Tuning a helical minibinder against a bacterial MPN domain

The starting design was an 87-residue minibinder that lay with its first and third helices against a largely helical face of a bacterial MPN domain-containing protein.

Target: MNTTIYEKLEKYNKAIENKKIILSSSENVFNYIKTQFQGLNKEIVFFIGMDTKNQVRYKKLIFQGGLNYSIVETRQIIKECLINDLSGFFLIHNHPSGVVTPSEEDINITQRLKKASDLMNIRFLDHLILNYEENVYYSLFDNDKF

Starting binder: MLSEEQEATLFVIDAAIDIFEDIVEKDGDEDAKKEAAALRSFRKQVLALFIGLSKKKGSKDENEKLLRKAIIFKVRERLAKFFDKKQ

Predicted complex (target, then binder):
Amino acid sequence: MNTTIYEKLEKYNKAIENKKIILSSSENVFNYIKTQFQGLNKEIVFFIGMDTKNQVRYKKLIFQGGLNYSIVETRQIIKECLINDLSGFFLIHNHPSGVVTPSEEDINITQRLKKASDLMNIRFLDHLILNYEENVYYSLFDNDKF
Amino acid sequence: MLSEEQEATLFVIDAAIDIFEDIVEKDGDEDAKKEAAALRSFRKQVLALFIGLSKKKGSKDENEKLLRKAIIFKVRERLAKFFDKKQ
């Protein structure tokens, strides 16, 4: 059993929770998270869990190797919402191509997650697609995609 | 067929089952195993209920919206009780 890896990730997440970081705009989120995407050749997904004061409680790399749009990734997001006492969350990912406009599947996944989050009374605050190297992002919320 | 809102409800139940199954896989926890089984049984009952409701009434029925939220509340309550026992 590889429990030491999970313990290390949990401690890292807890250390981030102790910071009083306020995220109140898509630009704030982009600047906060973008360095995590530096130099990547593959798609990764980050989850940022928030409290009622728009303070970051934790961030977590949700990683799904080999698949760009996976039901497994969306189910993991719901699991984070169910386990942790959150008021809201952000999702951030990249495309290996560097393109920041959402695919149809990105939009469909976002809308499905919005419905689930509403049932849980947890605010799905935004979904960003970013490109660190070009210093650009696309906010699905700001572009009325959900 | 199920509405998108009914599917989202089942999706949340599925995520809760996965939480307990992850605990079983890591720790062999017998209480988590019982909770996963209970939620799988509950999921079947919820699905059967939704299939019956879909024949005439849509997801926009105010009573069904309250039902879906009550279902999710019960799921979250079971999770909370489980983790409170493990404190």

Every structure and binding outcome here came from computation, and nothing was measured. The binder's first helix set Phe11, Val12, Ala15 and Ile19 against a patch that included the target's Ile78, Leu82 and Met120. Its Glu4, Asp18 and Asp22 formed salt bridges with the target's Lys115, Arg75 and Lys79, respectively. Each mutant was built on the best design so far, the baseline, and compared with it.

The first mutant changed glutamate 4 to leucine and glutamate 5 to proline, and was predicted to underperform the baseline by far. Glu4 had paired with the target's Lys115, while Glu5 only grazed the target. The mutant could not be placed reliably. Proline may have disturbed the helix, but the swaps were not separated.

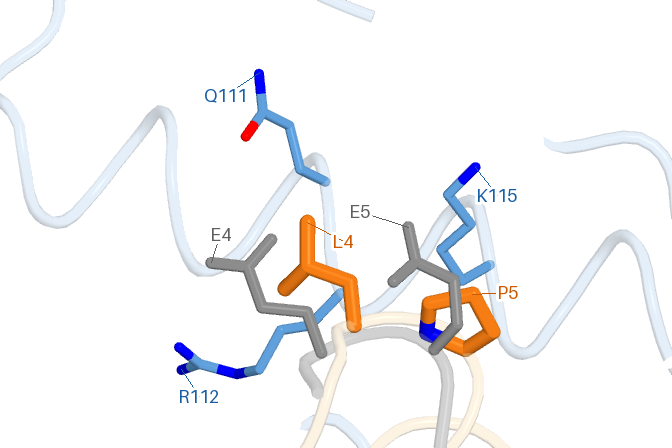
Glutamate 4 to leucine and glutamate 5 to proline near the target's Gln111, Arg112 and Lys115, with old side chains gray, new ones orange and target residues blue. Each close-up shows one of several predicted models, with close polar atoms joined by dashes; only those that persist from model to model count as bonds in the text.

With phenylalanine 11 to aspartate, aspartate 18 to glutamate and isoleucine 51 to glutamate, predicted recognition of the target was much poorer. Position 11 gave up packing on the target's Ile71, Arg75 and Ile78 and gained a salt bridge to Arg112. Glu18 still paired with Arg75, and position 51 stayed off the interface. The binder shifted, and its Ile72 lost the target's Met120.

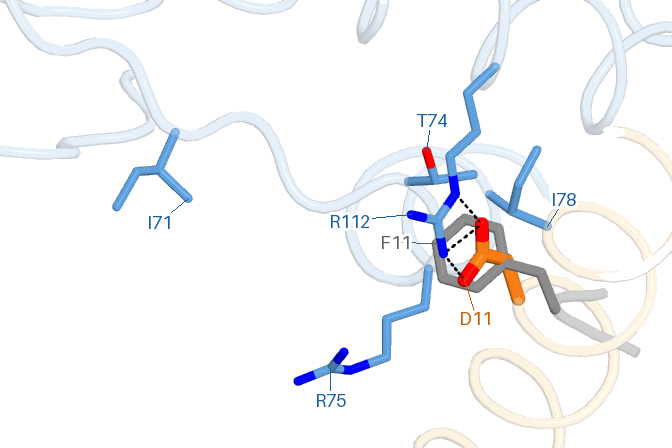
Phenylalanine 11 to aspartate among the target's Thr74, Arg75, Ile78 and Arg112.

Changing alanine 15 to glutamate and lysine 26 to leucine was expected to lower affinity sharply. Ala15 had nestled against the target's Arg75 and Ile78, whereas Lys26 had no lasting contact. No dependable binding arrangement emerged, perhaps because a larger, charged side chain did not fit at 15.

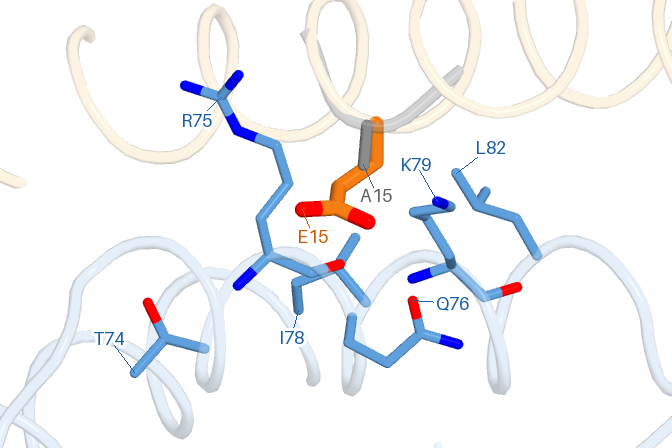
Alanine 15 to glutamate, overlaid on the earlier design's pose, near the target's Arg75, Ile78 and Lys79.

With phenylalanine 11 to aspartate and phenylalanine 83 to lysine in place, predicted binding rose, and this mutant became the baseline. Asp11 again traded broad packing for a bridge to the target's Arg112, keeping contact with Thr74, and the binder's Glu7 paired with Arg112 too. Position 83 had no steady contact either way. Matching the target's positive charge plausibly helped, and the second mutant's loss now looked more likely to involve its other swaps.

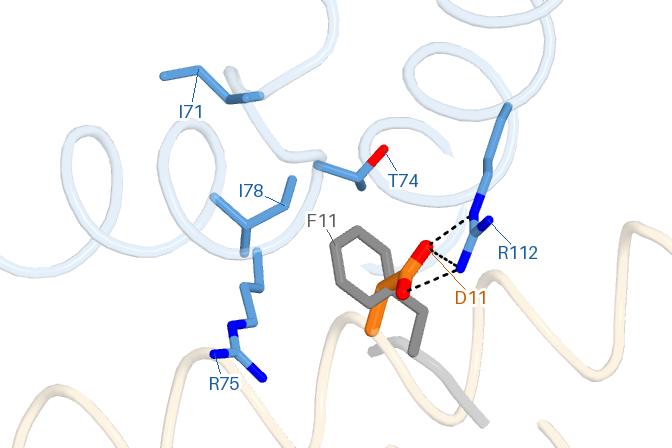
Phenylalanine 11 to aspartate beside the target's Ile71, Thr74 and Arg112.

For this binder, isoleucine 72 to valine was roughly neutral in the predictions and was not kept. Both side chains packed on the target's Leu119 and Met120 from the third helix, so the smaller branched residue apparently sufficed.

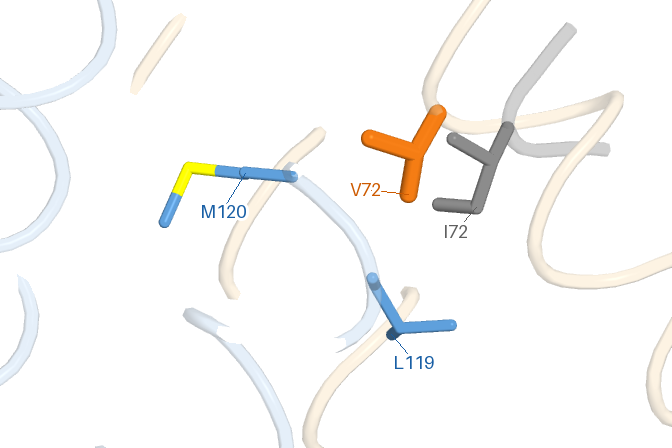
Isoleucine 72 to valine against the target's Leu119 and Met120.

Aspartate 27 to serine with lysine 83 to phenylalanine was forecast to weaken binding. Neither position held on to the target before or after, leaving no explanation in the contacts. Since this undid the earlier swap at 83, that lysine may have contributed something.

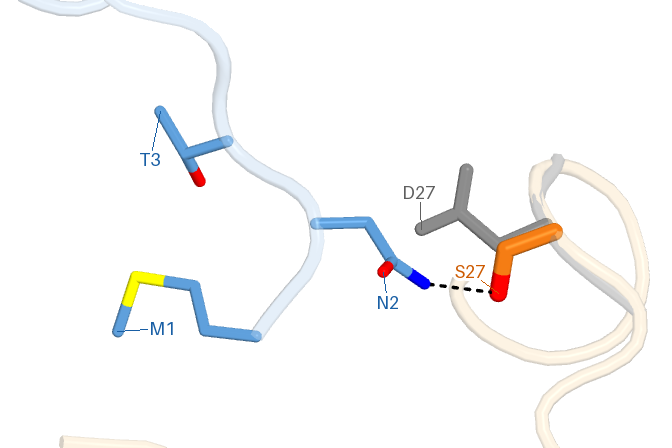
Aspartate 27 to serine near the target's Met1, Asn2 and Thr3.

The mutant carrying glutamate 7 to lysine and aspartate 14 to glutamate fell far behind the baseline in the predictions. Glu14 preserved the salt bridge to the target's Arg75, but Lys7 lost the one to Arg112, and the binder's Glu4 no longer bridged to Lys115. Putting a positive charge near an arginine was the likelier cause.

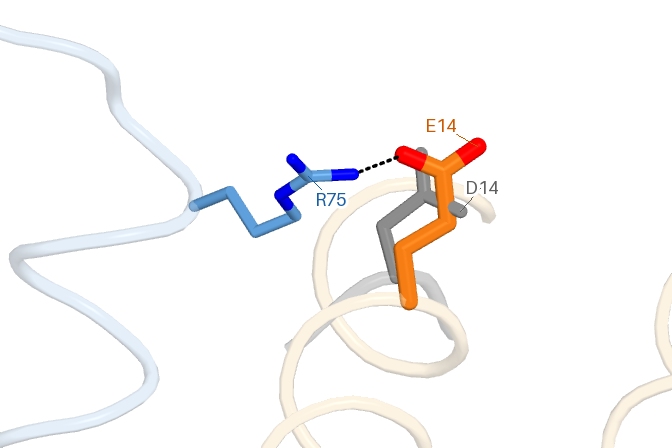
Aspartate 14 to glutamate beside the target's Arg75.

In the aspartate 18 to glutamate mutant, predicted recognition was poorer. The longer side chain bridged to the target's Lys79 as well as Arg75, but the binder's Asp14 lost its own bridge to Arg75. The neighboring acids may have competed, so a new salt bridge did not guarantee a gain.

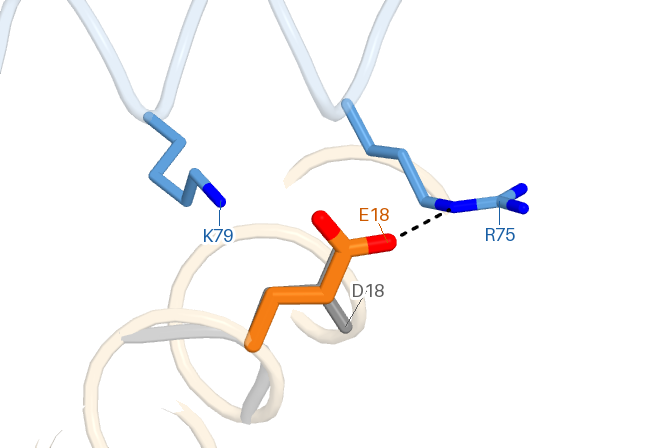
Aspartate 18 to glutamate with the target's Arg75 and Lys79.

Isoleucine 19 to methionine, arginine 76 to tryptophan and leucine 79 to tyrosine were together expected to cut affinity steeply. Met19 kept isoleucine's contacts with the target's Lys79, Leu82 and Ile83. Trp76 packed on Leu82 and Met120 but lost arginine's hydrogen bond to the Met120 backbone, and Tyr79 lost leucine's faint touch on Leu82. The bulky rings may have fitted badly.

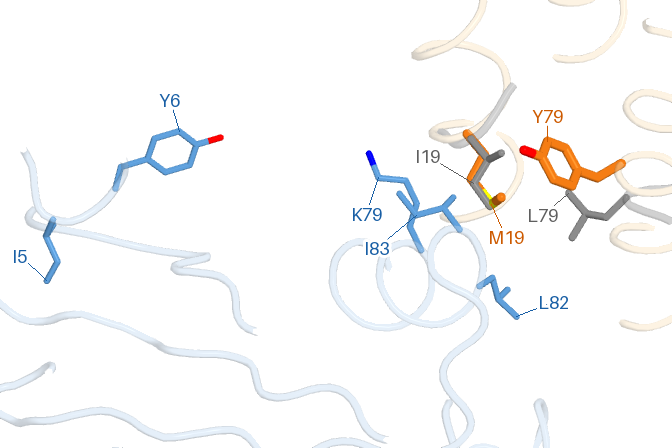
Isoleucine 19 to methionine and leucine 79 to tyrosine near the target's Lys79, Leu82 and Ile83.

With lysine 26 to alanine, aspartate 27 to isoleucine and lysine 86 to glutamate, predicted binding fell a long way. None of these positions engaged the target steadily in either design, so the contacts did not account for the drop.

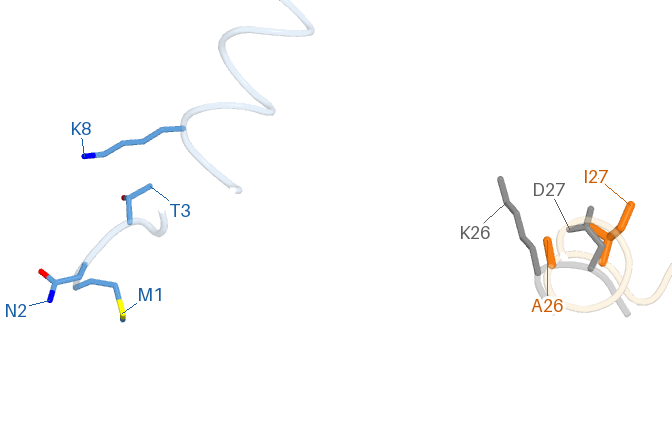
Aspartate 27 to isoleucine and lysine 26 to alanine near the target's Met1, Asn2, Thr3 and Lys8.

Isoleucine 23 to leucine plus leucine 79 to tryptophan greatly hindered modelled binding. Position 23 made no lasting contact with either side chain. Trp79 went from leucine's slight touch to packing on the target's Leu82 and hydrogen bonding to its backbone. Those gains did not explain the loss, though this was another setback involving a large ring at 79.

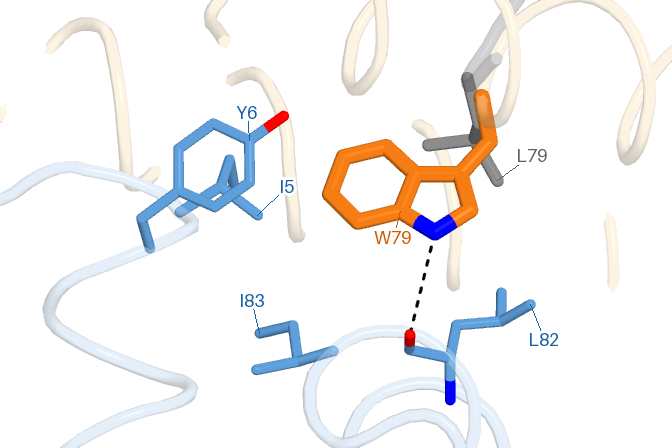
Leucine 79 to tryptophan near the target's Tyr6, Leu82 and Ile83.

Aspartate 27 to tyrosine, lysine 69 to tyrosine and isoleucine 72 to valine were predicted to strengthen binding, and all were carried forward. Tyr69 packed on the target's Leu119, where the baseline's lysine had no steady partner. Val72 kept Leu119 and Met120, and Tyr27 had no stable contact. As valine alone had been neutral, a ring covering the hydrophobic Leu119 was a plausible, though unisolated, source of the gain.

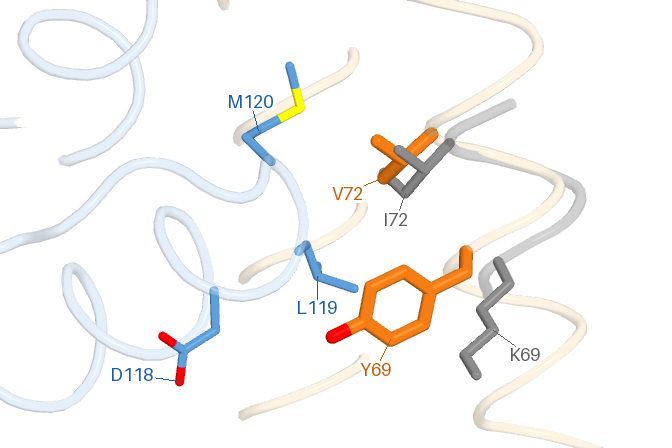
Isoleucine 72 to valine and lysine 69 to tyrosine by the target's Asp118, Leu119 and Met120.

Glutamate 4 to leucine, by itself, outperformed the baseline in the predictions and was adopted. Glu4 had by then only been packing on the target's Lys115, whereas Leu4 also reached Gln111 and Arg112, probably lying along the nonpolar stems of these long side chains. The binder's Glu5 took up a salt bridge to Lys115, and its Tyr27 met the target's Ile5. In hindsight, proline was the stronger suspect in the first mutant.

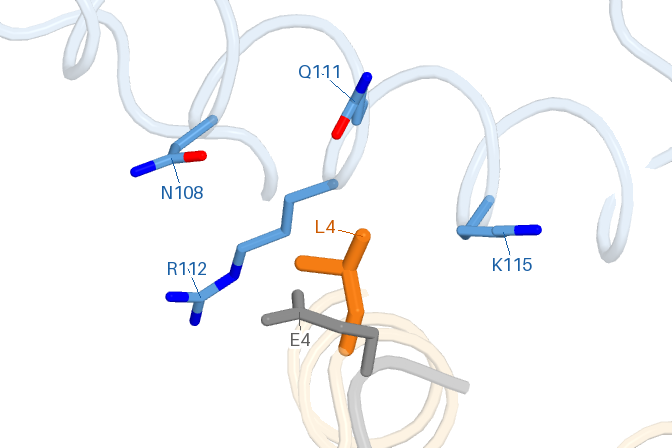
Glutamate 4 to leucine against the target's Gln111, Arg112 and Lys115.

With tyrosine 27 to aspartate, leucine 47 to glutamate and arginine 76 to glutamine, predicted recognition was about equal, and the baseline stayed. Position 27 lost the target's Ile5, and position 47 remained off the interface. Gln76 still packed on Met120 without the backbone hydrogen bond. Neither that bond nor the ring at 27 seemed essential.

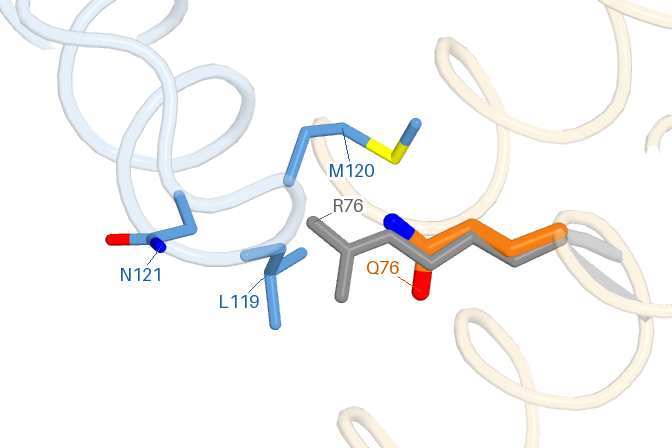
Arginine 76 to glutamine near the target's Leu119, Met120 and Asn121.

Alanine 8 to methionine was expected to lower affinity. Alanine had sat against the target's Lys115 and Ala116, but methionine packed on Arg112 instead. The binder's Leu4 lost Gln111 and its Asp11 lost Thr74, suggesting that the extra bulk nudged the helix out of place.

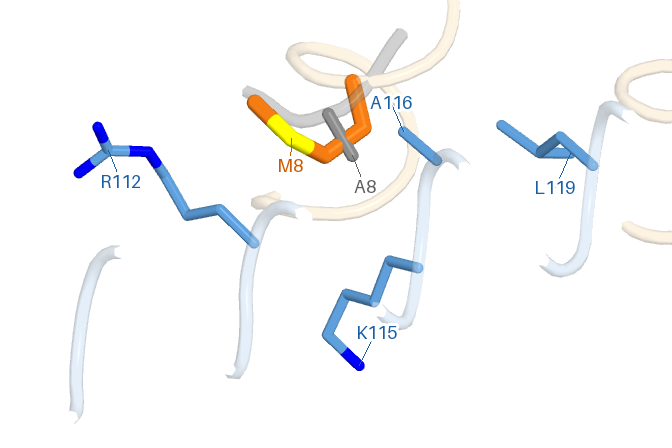
Alanine 8 to methionine among the target's Arg112, Lys115 and Ala116.

With leucine 4 to glutamate, tyrosine 27 to aspartate and serine 54 to threonine, predicted binding fell. Glu4 regained a bridge to the target's Lys115, but lost Gln111 and Arg112, and the binder's Glu5 lost its bridge. Position 27 let go of Ile5, while 54 made no steady contact. Aspartate at 27 had been tolerated before, so losing Leu4 probably mattered most.

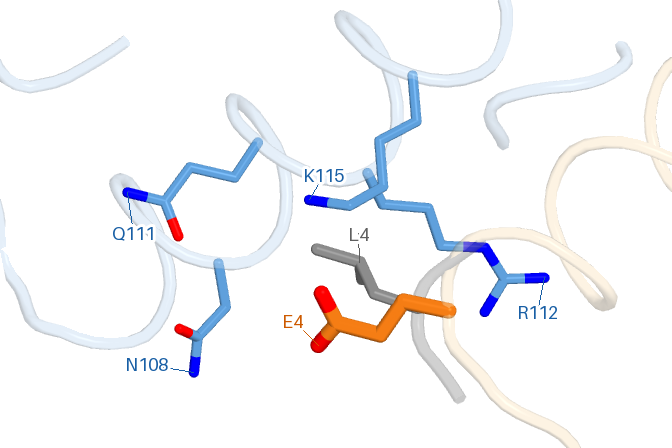
Leucine 4 to glutamate by the target's Gln111, Arg112 and Lys115.

The best design overall came from the lone glutamate 4 to leucine swap, and also carried Asp11, Tyr27, Tyr69, Val72 and Lys83. It was predicted to bind far better than the start, with a confidently modelled interface.

Final binder: MLSLEQEATLDVIDAAIDIFEDIVEKYGDEDAKKEAAALRSFRKQVLALFIGLSKKKGSKDENEKLLRYAIVFKVRERLAKFKDKKQ

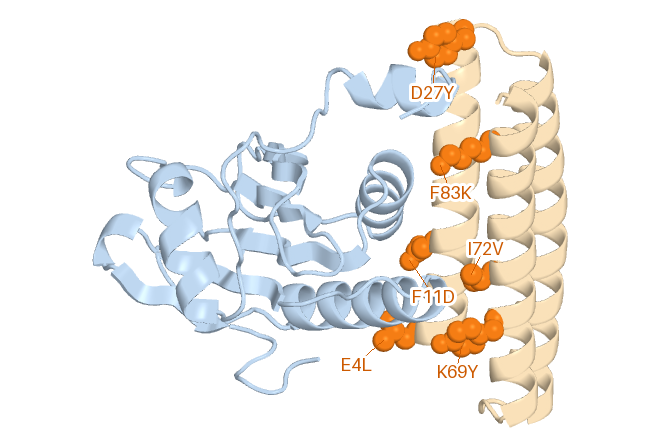
The final complex, with the target pale blue, the binder pale orange and side chains that differ from the start as orange spheres.

The predictions favored a first helix whose acids met the target's positive charges: Glu5 for Lys115, Glu7 and Asp11 for Arg112, Asp14 and Asp18 for Arg75, and Asp22 for Lys79. Among them, the best design had leucine at binder position 4, small alanines at 8 and 15, and hydrophobic Val12 and Ile19. On the third helix, Tyr69 and a branched residue at 72 covered the target's Leu119, while Arg76 rested on Met120.

The clearest things to avoid were methionine at binder position 8 and the longer acid at 18. Proline at 5, lysine at 7, glutamate at 15 and large rings at 76 or 79 were also disfavored, though only alongside other swaps.